# Shaping a helical minibinder against a transcriptional regulator

The target is a transcriptional regulator, or possibly one domain of it: MQETVQKKIISLCGSQSELARRLGKNSQTVSVWFRTQVASTEVLNACRVLDWQVTPHELRPDLYPNLTDGLPQQETAHAHNQP

The starting design is a 94-residue minibinder: MPMTREERRRRRERLIEILARLGRVIVRLERIAFQLRQAADRNARRAAAGEGPGEASAAIRRIARRLERIARRLKRHEDAFTAAYIELDRVDND

Predicted starting complex, target first:
Amino acid sequence: MQETVQKKIISLCGSQSELARRLGKNSQTVSVWFRTQVASTEVLNACRVLDWQVTPHELRPDLYPNLTDGLPQQETAHAHNQP
Amino acid sequence: MPMTREERRRRRERLIEILARLGRVIVRLERIAFQLRQAADRNARRAAAGEGPGEASAAIRRIARRLERIARRLKRHEDAFTAAYIELDRVDND
């Protein structure tokens, strides 16, 4: 995982252990991700628990090469209660 | 004949390569399946407007479901390889 992304995640949730708690994973698993890569099956889950402040492209640009890949559907924001 | 630290390190390196390739295949299959479902929806709308048979939509959706099943099977393999990596890492860094 790129160092800039690691720092961004820590600034958003406080620690690797807190990210692990949000995901229901062992802190050792998240520690391994920081040294290597987030598992493909957990990329979207990790983005979700970080309120999409880290994107799938930022976590795994090899899997999500475009900046908006994997983001929640952005259609019809006017049809929802939120803006 | 337990593995040495060096053998565990080499195995971990191979697992990362496998996981990178597997992740690319999984995400691609999911994208193709999504695109096929969108195409099936477009074809169904044309058939409702009398611009062709609806049978193509069913065939397209069947292919998408098959790709999704393959992707789910590959995700289970990705989980197993990830667990293997974590265990090797735990031995060396516990």
């Amino acid at each position: 995982m790129q160092e800039t992304v690691q720092k961004k995640i820590i600034s958003l949730c406080g620690s690797q252990s807190e990210l692990a708690r949000r995901l229901g994973k062992n802190s050792q698993t998240v520690s391994v991700w920081f040294r290597t890569q987030v598992a493909s099956t957990e990329v979207l889950n990790a983005c979700r628990v970080l309120d999409w402040q880290v994107t799938p492209h930022e976590l795994r640009p090899d899997l999500y090469p475009n900046l908006t890949d994997g983001l929640p559907q952005q259609e019809t924001a006017h049809a929802h209660n939120q803006p | 004949m337990p593995m040495t630290r060096e053998e565990r390190r080499r195995r971990r390196e191979r697992l990362i390569e496998i996981l990178a390739r597997l992740g690319r295949v999984i995400v691609r299959l999911e994208r193709i399946a999504f695109q096929l479902r969108q195409a099936a929806d477009r074809n169904a709308r044309r058939a409702a407007a009398g611009e062709g048979p609806g049978e193509a939509s069913a065939a397209i959706r069947r292919i998408a479901r098959r790709l999704e099943r393959i992707a789910r099977r590959l995700k289970r393999h990705e989980d197993a390889f990830t667990a293997a990596y974590i265990e090797l890492d735990r031995v060396d860094n516990d």

The site includes a helical stretch of the target (Q28, T29, V32, W33, R35), the loop residues that follow (T36, Q37, A39, S40, T41), and further loop residues (R60, D62, L63, Y64, Q73). All structures and effects on binding are computed rather than measured, reflecting a prediction model's judgment of each interface.

## The two binder helices

The starting design has no reliable placement on the target. The first candidate, I16Q+A20N+D79V+R90A, edits both binder helices and underperforms it in silico. The placement remains uncertain, so no contacts explain the difference.

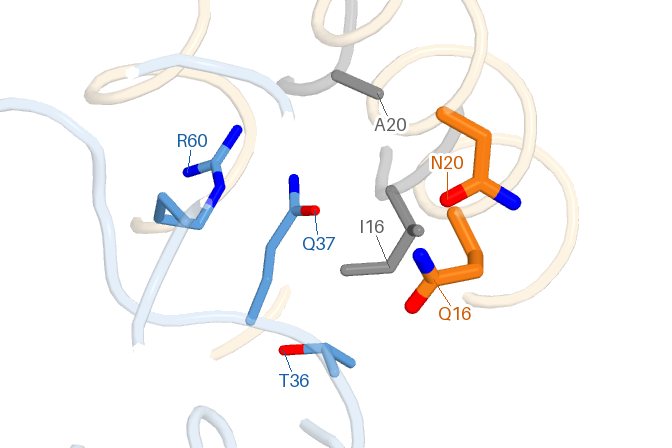
Binder edits I16Q and A20N are shown with target T36, Q37 and R60, with old side chains gray, new ones orange and target residues blue. Here and below, any dashes link polar atoms that lie close in one sampled model; only those that persist from model to model count as bonds in the text.

R24G, in the first helix, also gives a poorer predicted binder than the start. Glycine tends to destabilize helices, which is a possible cause, but there is again no dependable interface to inspect.

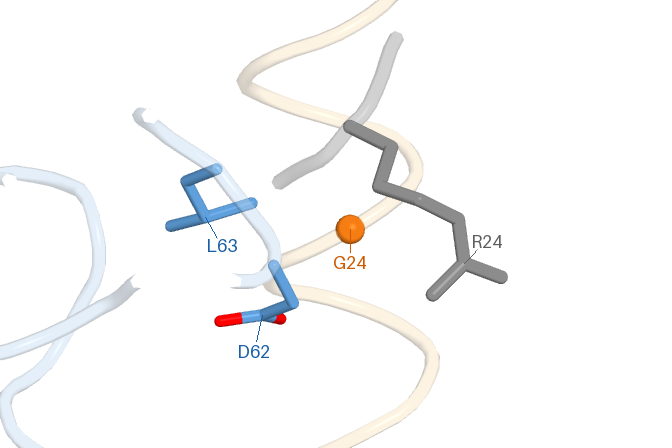
Binder edit R24G is shown with target D62 and L63.

With T82E+N93Q, in the second helix, predicted affinity rises sharply. The binder now takes a definite position, with E82 hydrogen-bonded to target W33 and Q93 grazing target R35. A carboxylate suits the ring NH of tryptophan and may anchor the helix, although neither edit is tested alone. This becomes the best design so far.

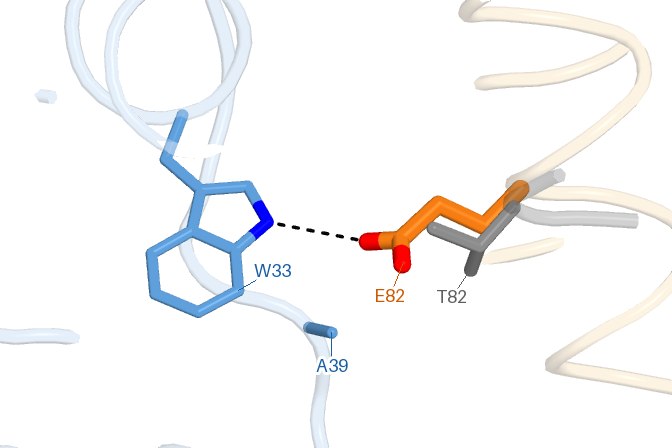
Binder edit T82E is shown with target W33 and A39.

## The polar patch at target Q37 and R60

A20N, added alone to that design, is predicted to be helpful. Alanine in the first helix only brushes target Q37, R60, D62 and L63, whereas asparagine hydrogen-bonds to Q37 and R60. Its amide, both donor and acceptor, appears well matched to this patch. Elsewhere, binder D79 gains a hydrogen bond to target T41, while binder I16 eases away from target T36. A20N is carried forward.

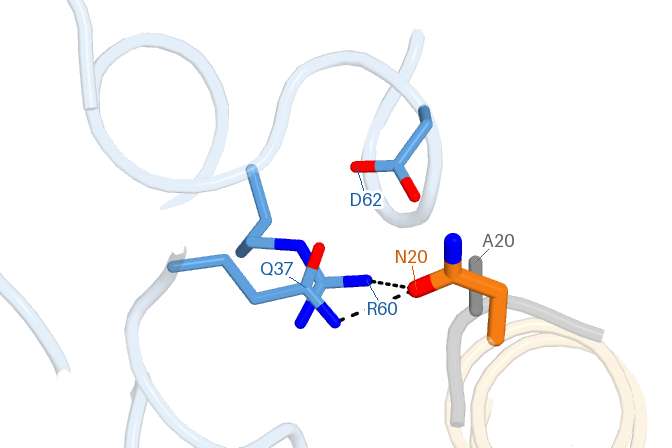
Binder edit A20N is shown with target Q37, R60 and D62.

N20K+E78Q is strongly disfavored by the calculation. It replaces both the new asparagine and binder E78, which hydrogen-bonds to target S40, and the complex is no longer well defined. Lysine may be repelled by target R60, but the edits' effects cannot be separated.

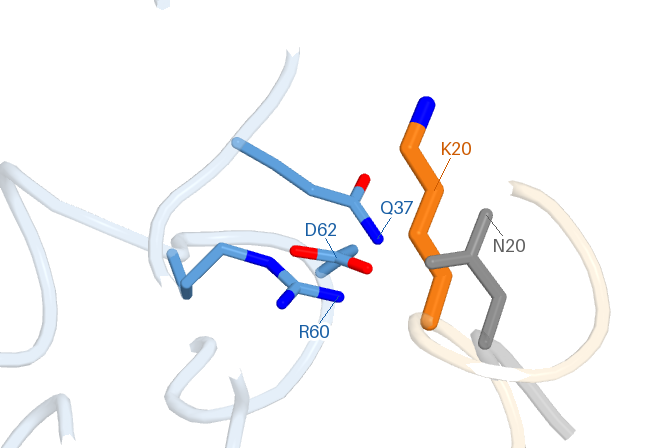
Binder edit N20K is overlaid on the earlier pose, with target Q37, R60 and D62.

## The surfaces around target V32 and L63

For I16N+I86H, predicted affinity falls steeply. Binder N16 gains packing against target T36 and a hydrogen bond to Q37. In the second helix, H86 keeps isoleucine's backbone hydrogen bond to target Q28 and its contacts with T29 and V32, but no longer packs against Q28. Binder R90 loses its packing there too, and binder D79 loses its bond to target T41. A polar ring may fit this surface less well than isoleucine, though N16 could share responsibility.

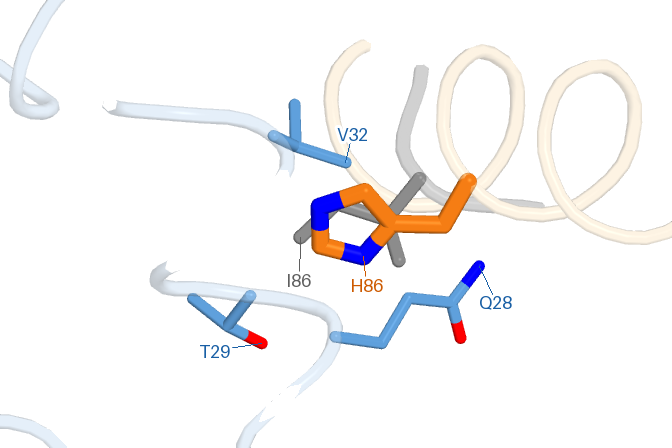
Binder edit I86H is shown with target Q28, T29 and V32.

G23S+V27W yields a much poorer predicted binder. In the best design so far, first-helix G23 lightly touches target S40 and L63, while V27 rests against target L63 and Y64. Both edits add bulk, so crowding may explain why the candidate has no settled position.

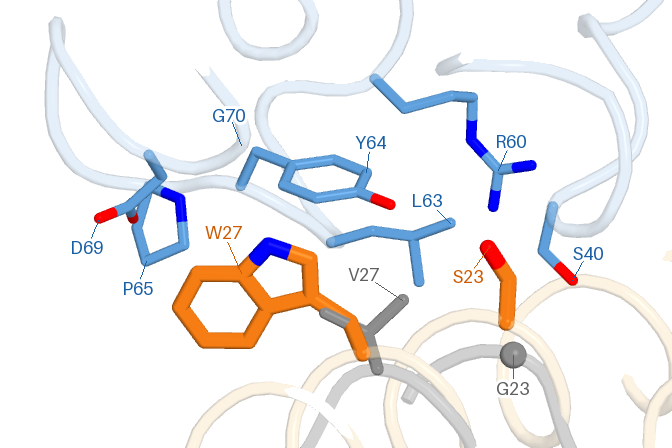
Binder edits V27W and G23S are overlaid on the earlier pose, with target residues including S40, L63 and Y64.

I16V+D89N is predicted to be very harmful. Binder I16 only skims the target, but D89 lies against target V32 and forms a salt bridge with R35. Removing that negative charge is a plausible, though unisolated, reason why the model cannot place this candidate reliably.

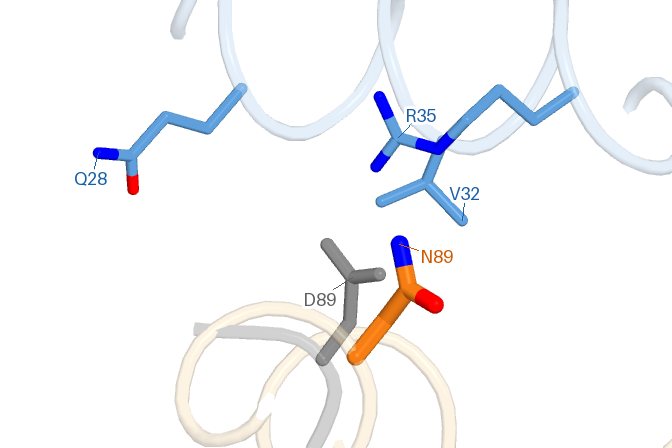
Binder edit D89N is shown with target Q28, V32 and R35.

G23R alone underperforms by a wide margin in silico. With a long, charged side chain where glycine approaches target S40 and L63, no clear binding arrangement remains. This suggests that there is little room here, consistent with the earlier serine candidate.

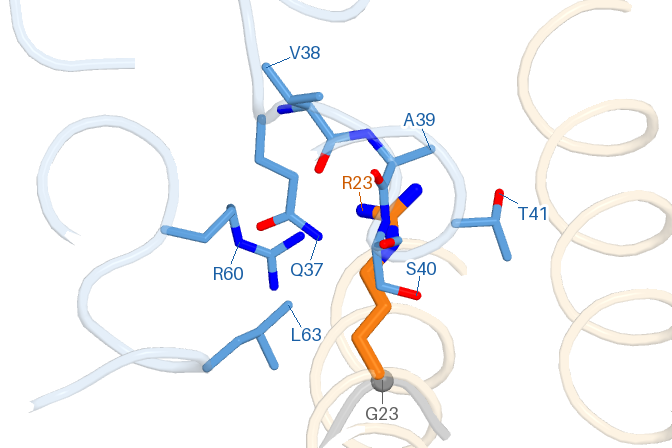
Binder edit G23R is overlaid on the earlier pose, with target residues including Q37, S40, R60 and L63.

The calculation weighs N20H+G23N+E82I+Y85S next and strongly disfavors it. The binder sits differently, with N23 hydrogen-bonded to target Q37 and H20 lacking a stable partner. Binder I82 meets target V32 instead of bonding to W33, and S85 loses tyrosine's packing against target V32 and T36. The new contacts apparently cannot make up for the old ones.

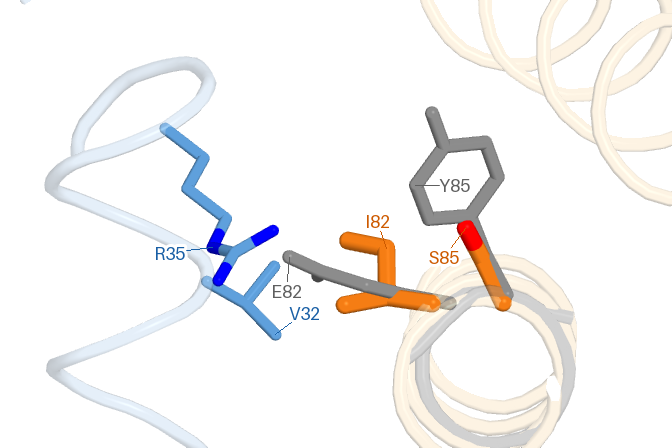
Binder edits E82I and Y85S are shown with target V32 and R35, with the old binder overlaid on the new pose.

V27W+D79H brings a large fall in predicted affinity. It replaces the valine beside target L63 and Y64 and the aspartate bonded to target T41, leaving the placement uncertain. Tryptophan may simply be too large, although both candidates containing it carry another edit.

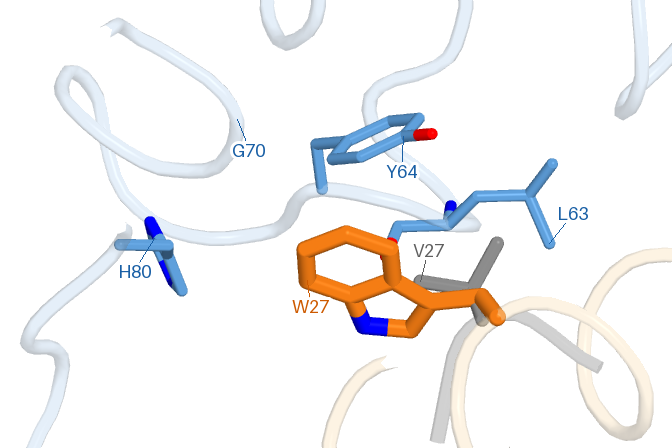
Binder edit V27W is shown with target L63, Y64, G70 and H80.

## The target loops and the rim of the site

I16K is predicted to be harmless, but offers no clear gain. Where isoleucine grazes target T36 and Q37, lysine packs against Q37, and binder Q93 also settles onto target R35. Added contact at the rim need not improve a design, and I16 stays.

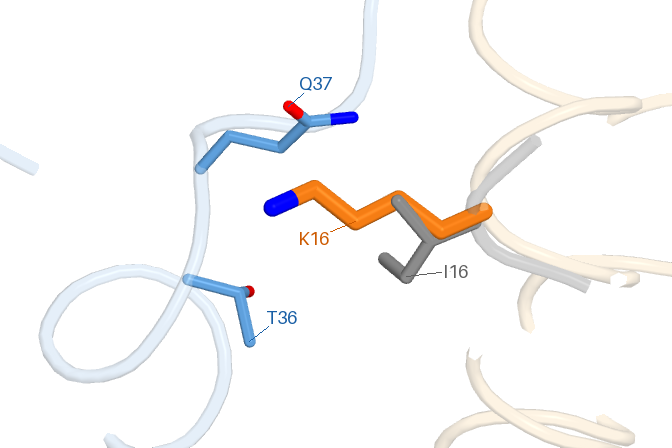
Binder edit I16K is shown with target T36 and Q37.

L19T+R31K+E78R+D89N makes a far poorer predicted binder. Before the edits, binder L19 brushes target Q37, E78 hydrogen-bonds to target S40, and R31 and D89 form salt bridges with target D69 and R35, respectively. Afterward, no trustworthy arrangement emerges. Reversing the charge at 78 and neutralizing it at 89 are reasonable suspects.

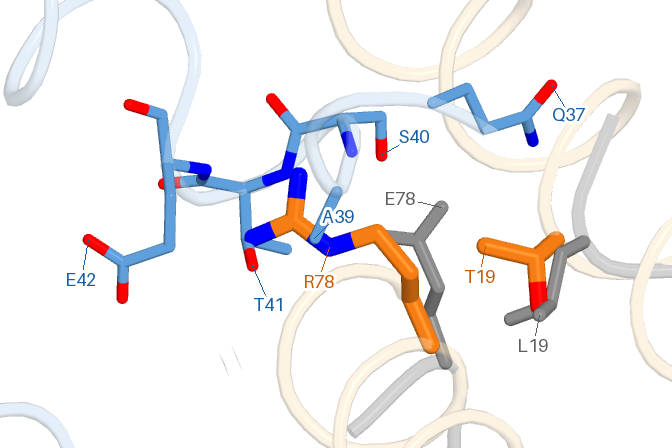
Binder edits E78R and L19T are overlaid on the earlier pose, with target residues including Q37, S40 and T41.

E30D+Q38R+D79E+D94N outperforms the best design so far in silico. Binder R38 gains a glancing contact with target Q73, while positions 30 and 94 have no lasting contact before or after. E79 gives up aspartate's bond to target T41, binder E78 trades its bond to target S40 for packing against T41, and binder I86 loses its backbone bond to target Q28. These shifts do not readily explain the gain. All four edits are carried forward.

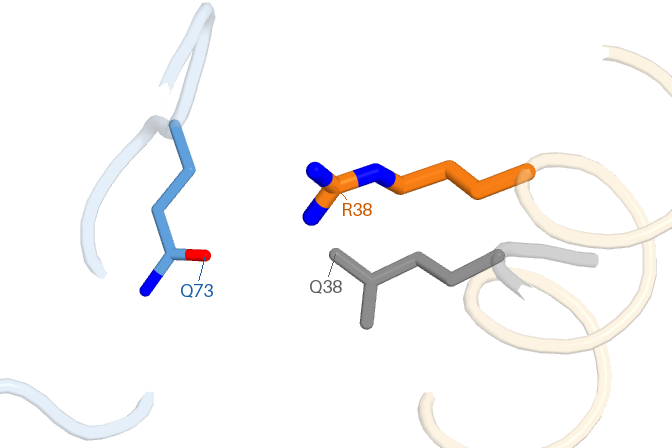
Binder edit Q38R is shown with target Q73.

R90A leaves predicted affinity about the same. The second-helix arginine now hydrogen-bonds to target Q28, which alanine scarcely reaches, and the edit also costs binder E78 its packing against target T41. Both interactions seem dispensable, but without an improvement R90 stays.

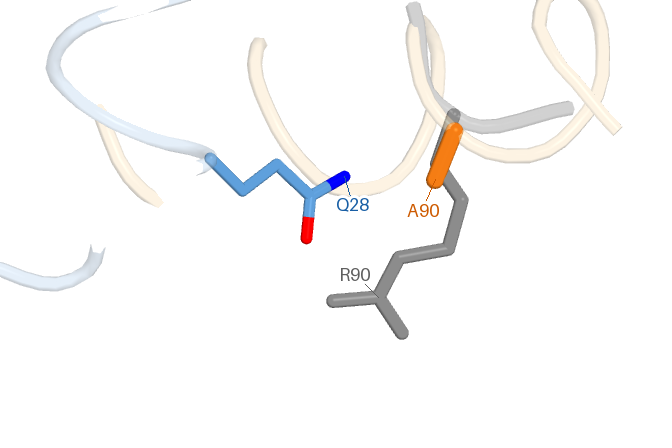
Binder edit R90A is shown with target Q28.

V27L+K75L is heavily disfavored by the calculation. Binder L27 still lies against target L63 and Y64, and L75, like the lysine it replaces, meets target T41. Binder R24, however, loses its packing against L63. A larger residue at 27 may nudge the helix away, but the contacts explain little of so large a drop, and either edit could be responsible.

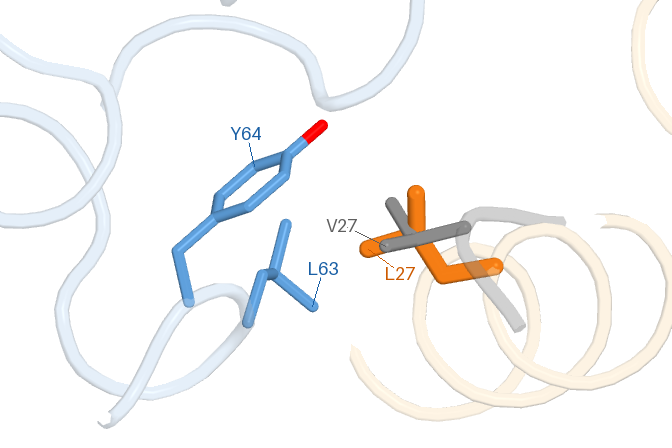
Binder edit V27L is shown with target L63 and Y64.

## The whole interface

The best design overall, a far better predicted binder than the start, carries A20N+E30D+Q38R+D79E+T82E+N93Q+D94N: MPMTREERRRRRERLIEILNRLGRVIVRLDRIAFQLRRAADRNARRAAAGEGPGEASAAIRRIARRLERIARRLKRHEEAFEAAYIELDRVDQN

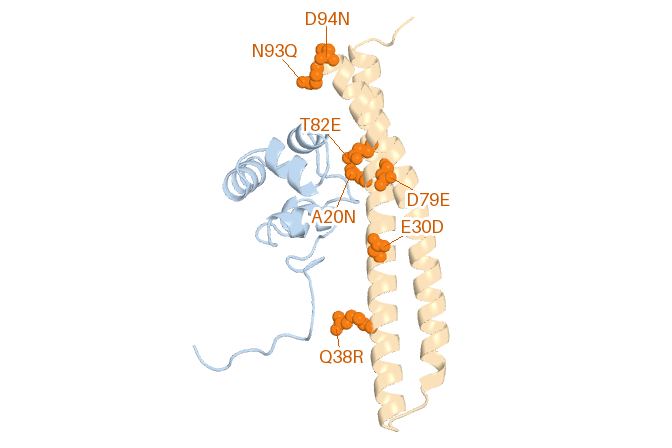
The final complex is shown with the target pale blue, the binder pale orange and side chains that differ from the start as orange spheres.

On the binder's first helix, the predictions favor asparagine at 20 to bond with target Q37 and R60, glycine at 23, and compact, hydrophobic valine at 27 against target L63 and Y64, with R24 also resting on L63. On the second, they favor glutamate at 82 for target W33, aromatic Y85 and aliphatic I86 around target V32, and a negative charge at 89 for target R35, which binder Q93 also contacts. Binder K75 and E78 lie against target T41. Many of these preferences are inferred from combined edits.

Binder positions 16 and 90 tolerate lysine and alanine, respectively. The predictions disfavor candidates that add bulk at 23 or 27, put a positive charge at 20 or 78, neutralize 89, or replace the packing residues at 85 and 86 with more polar ones.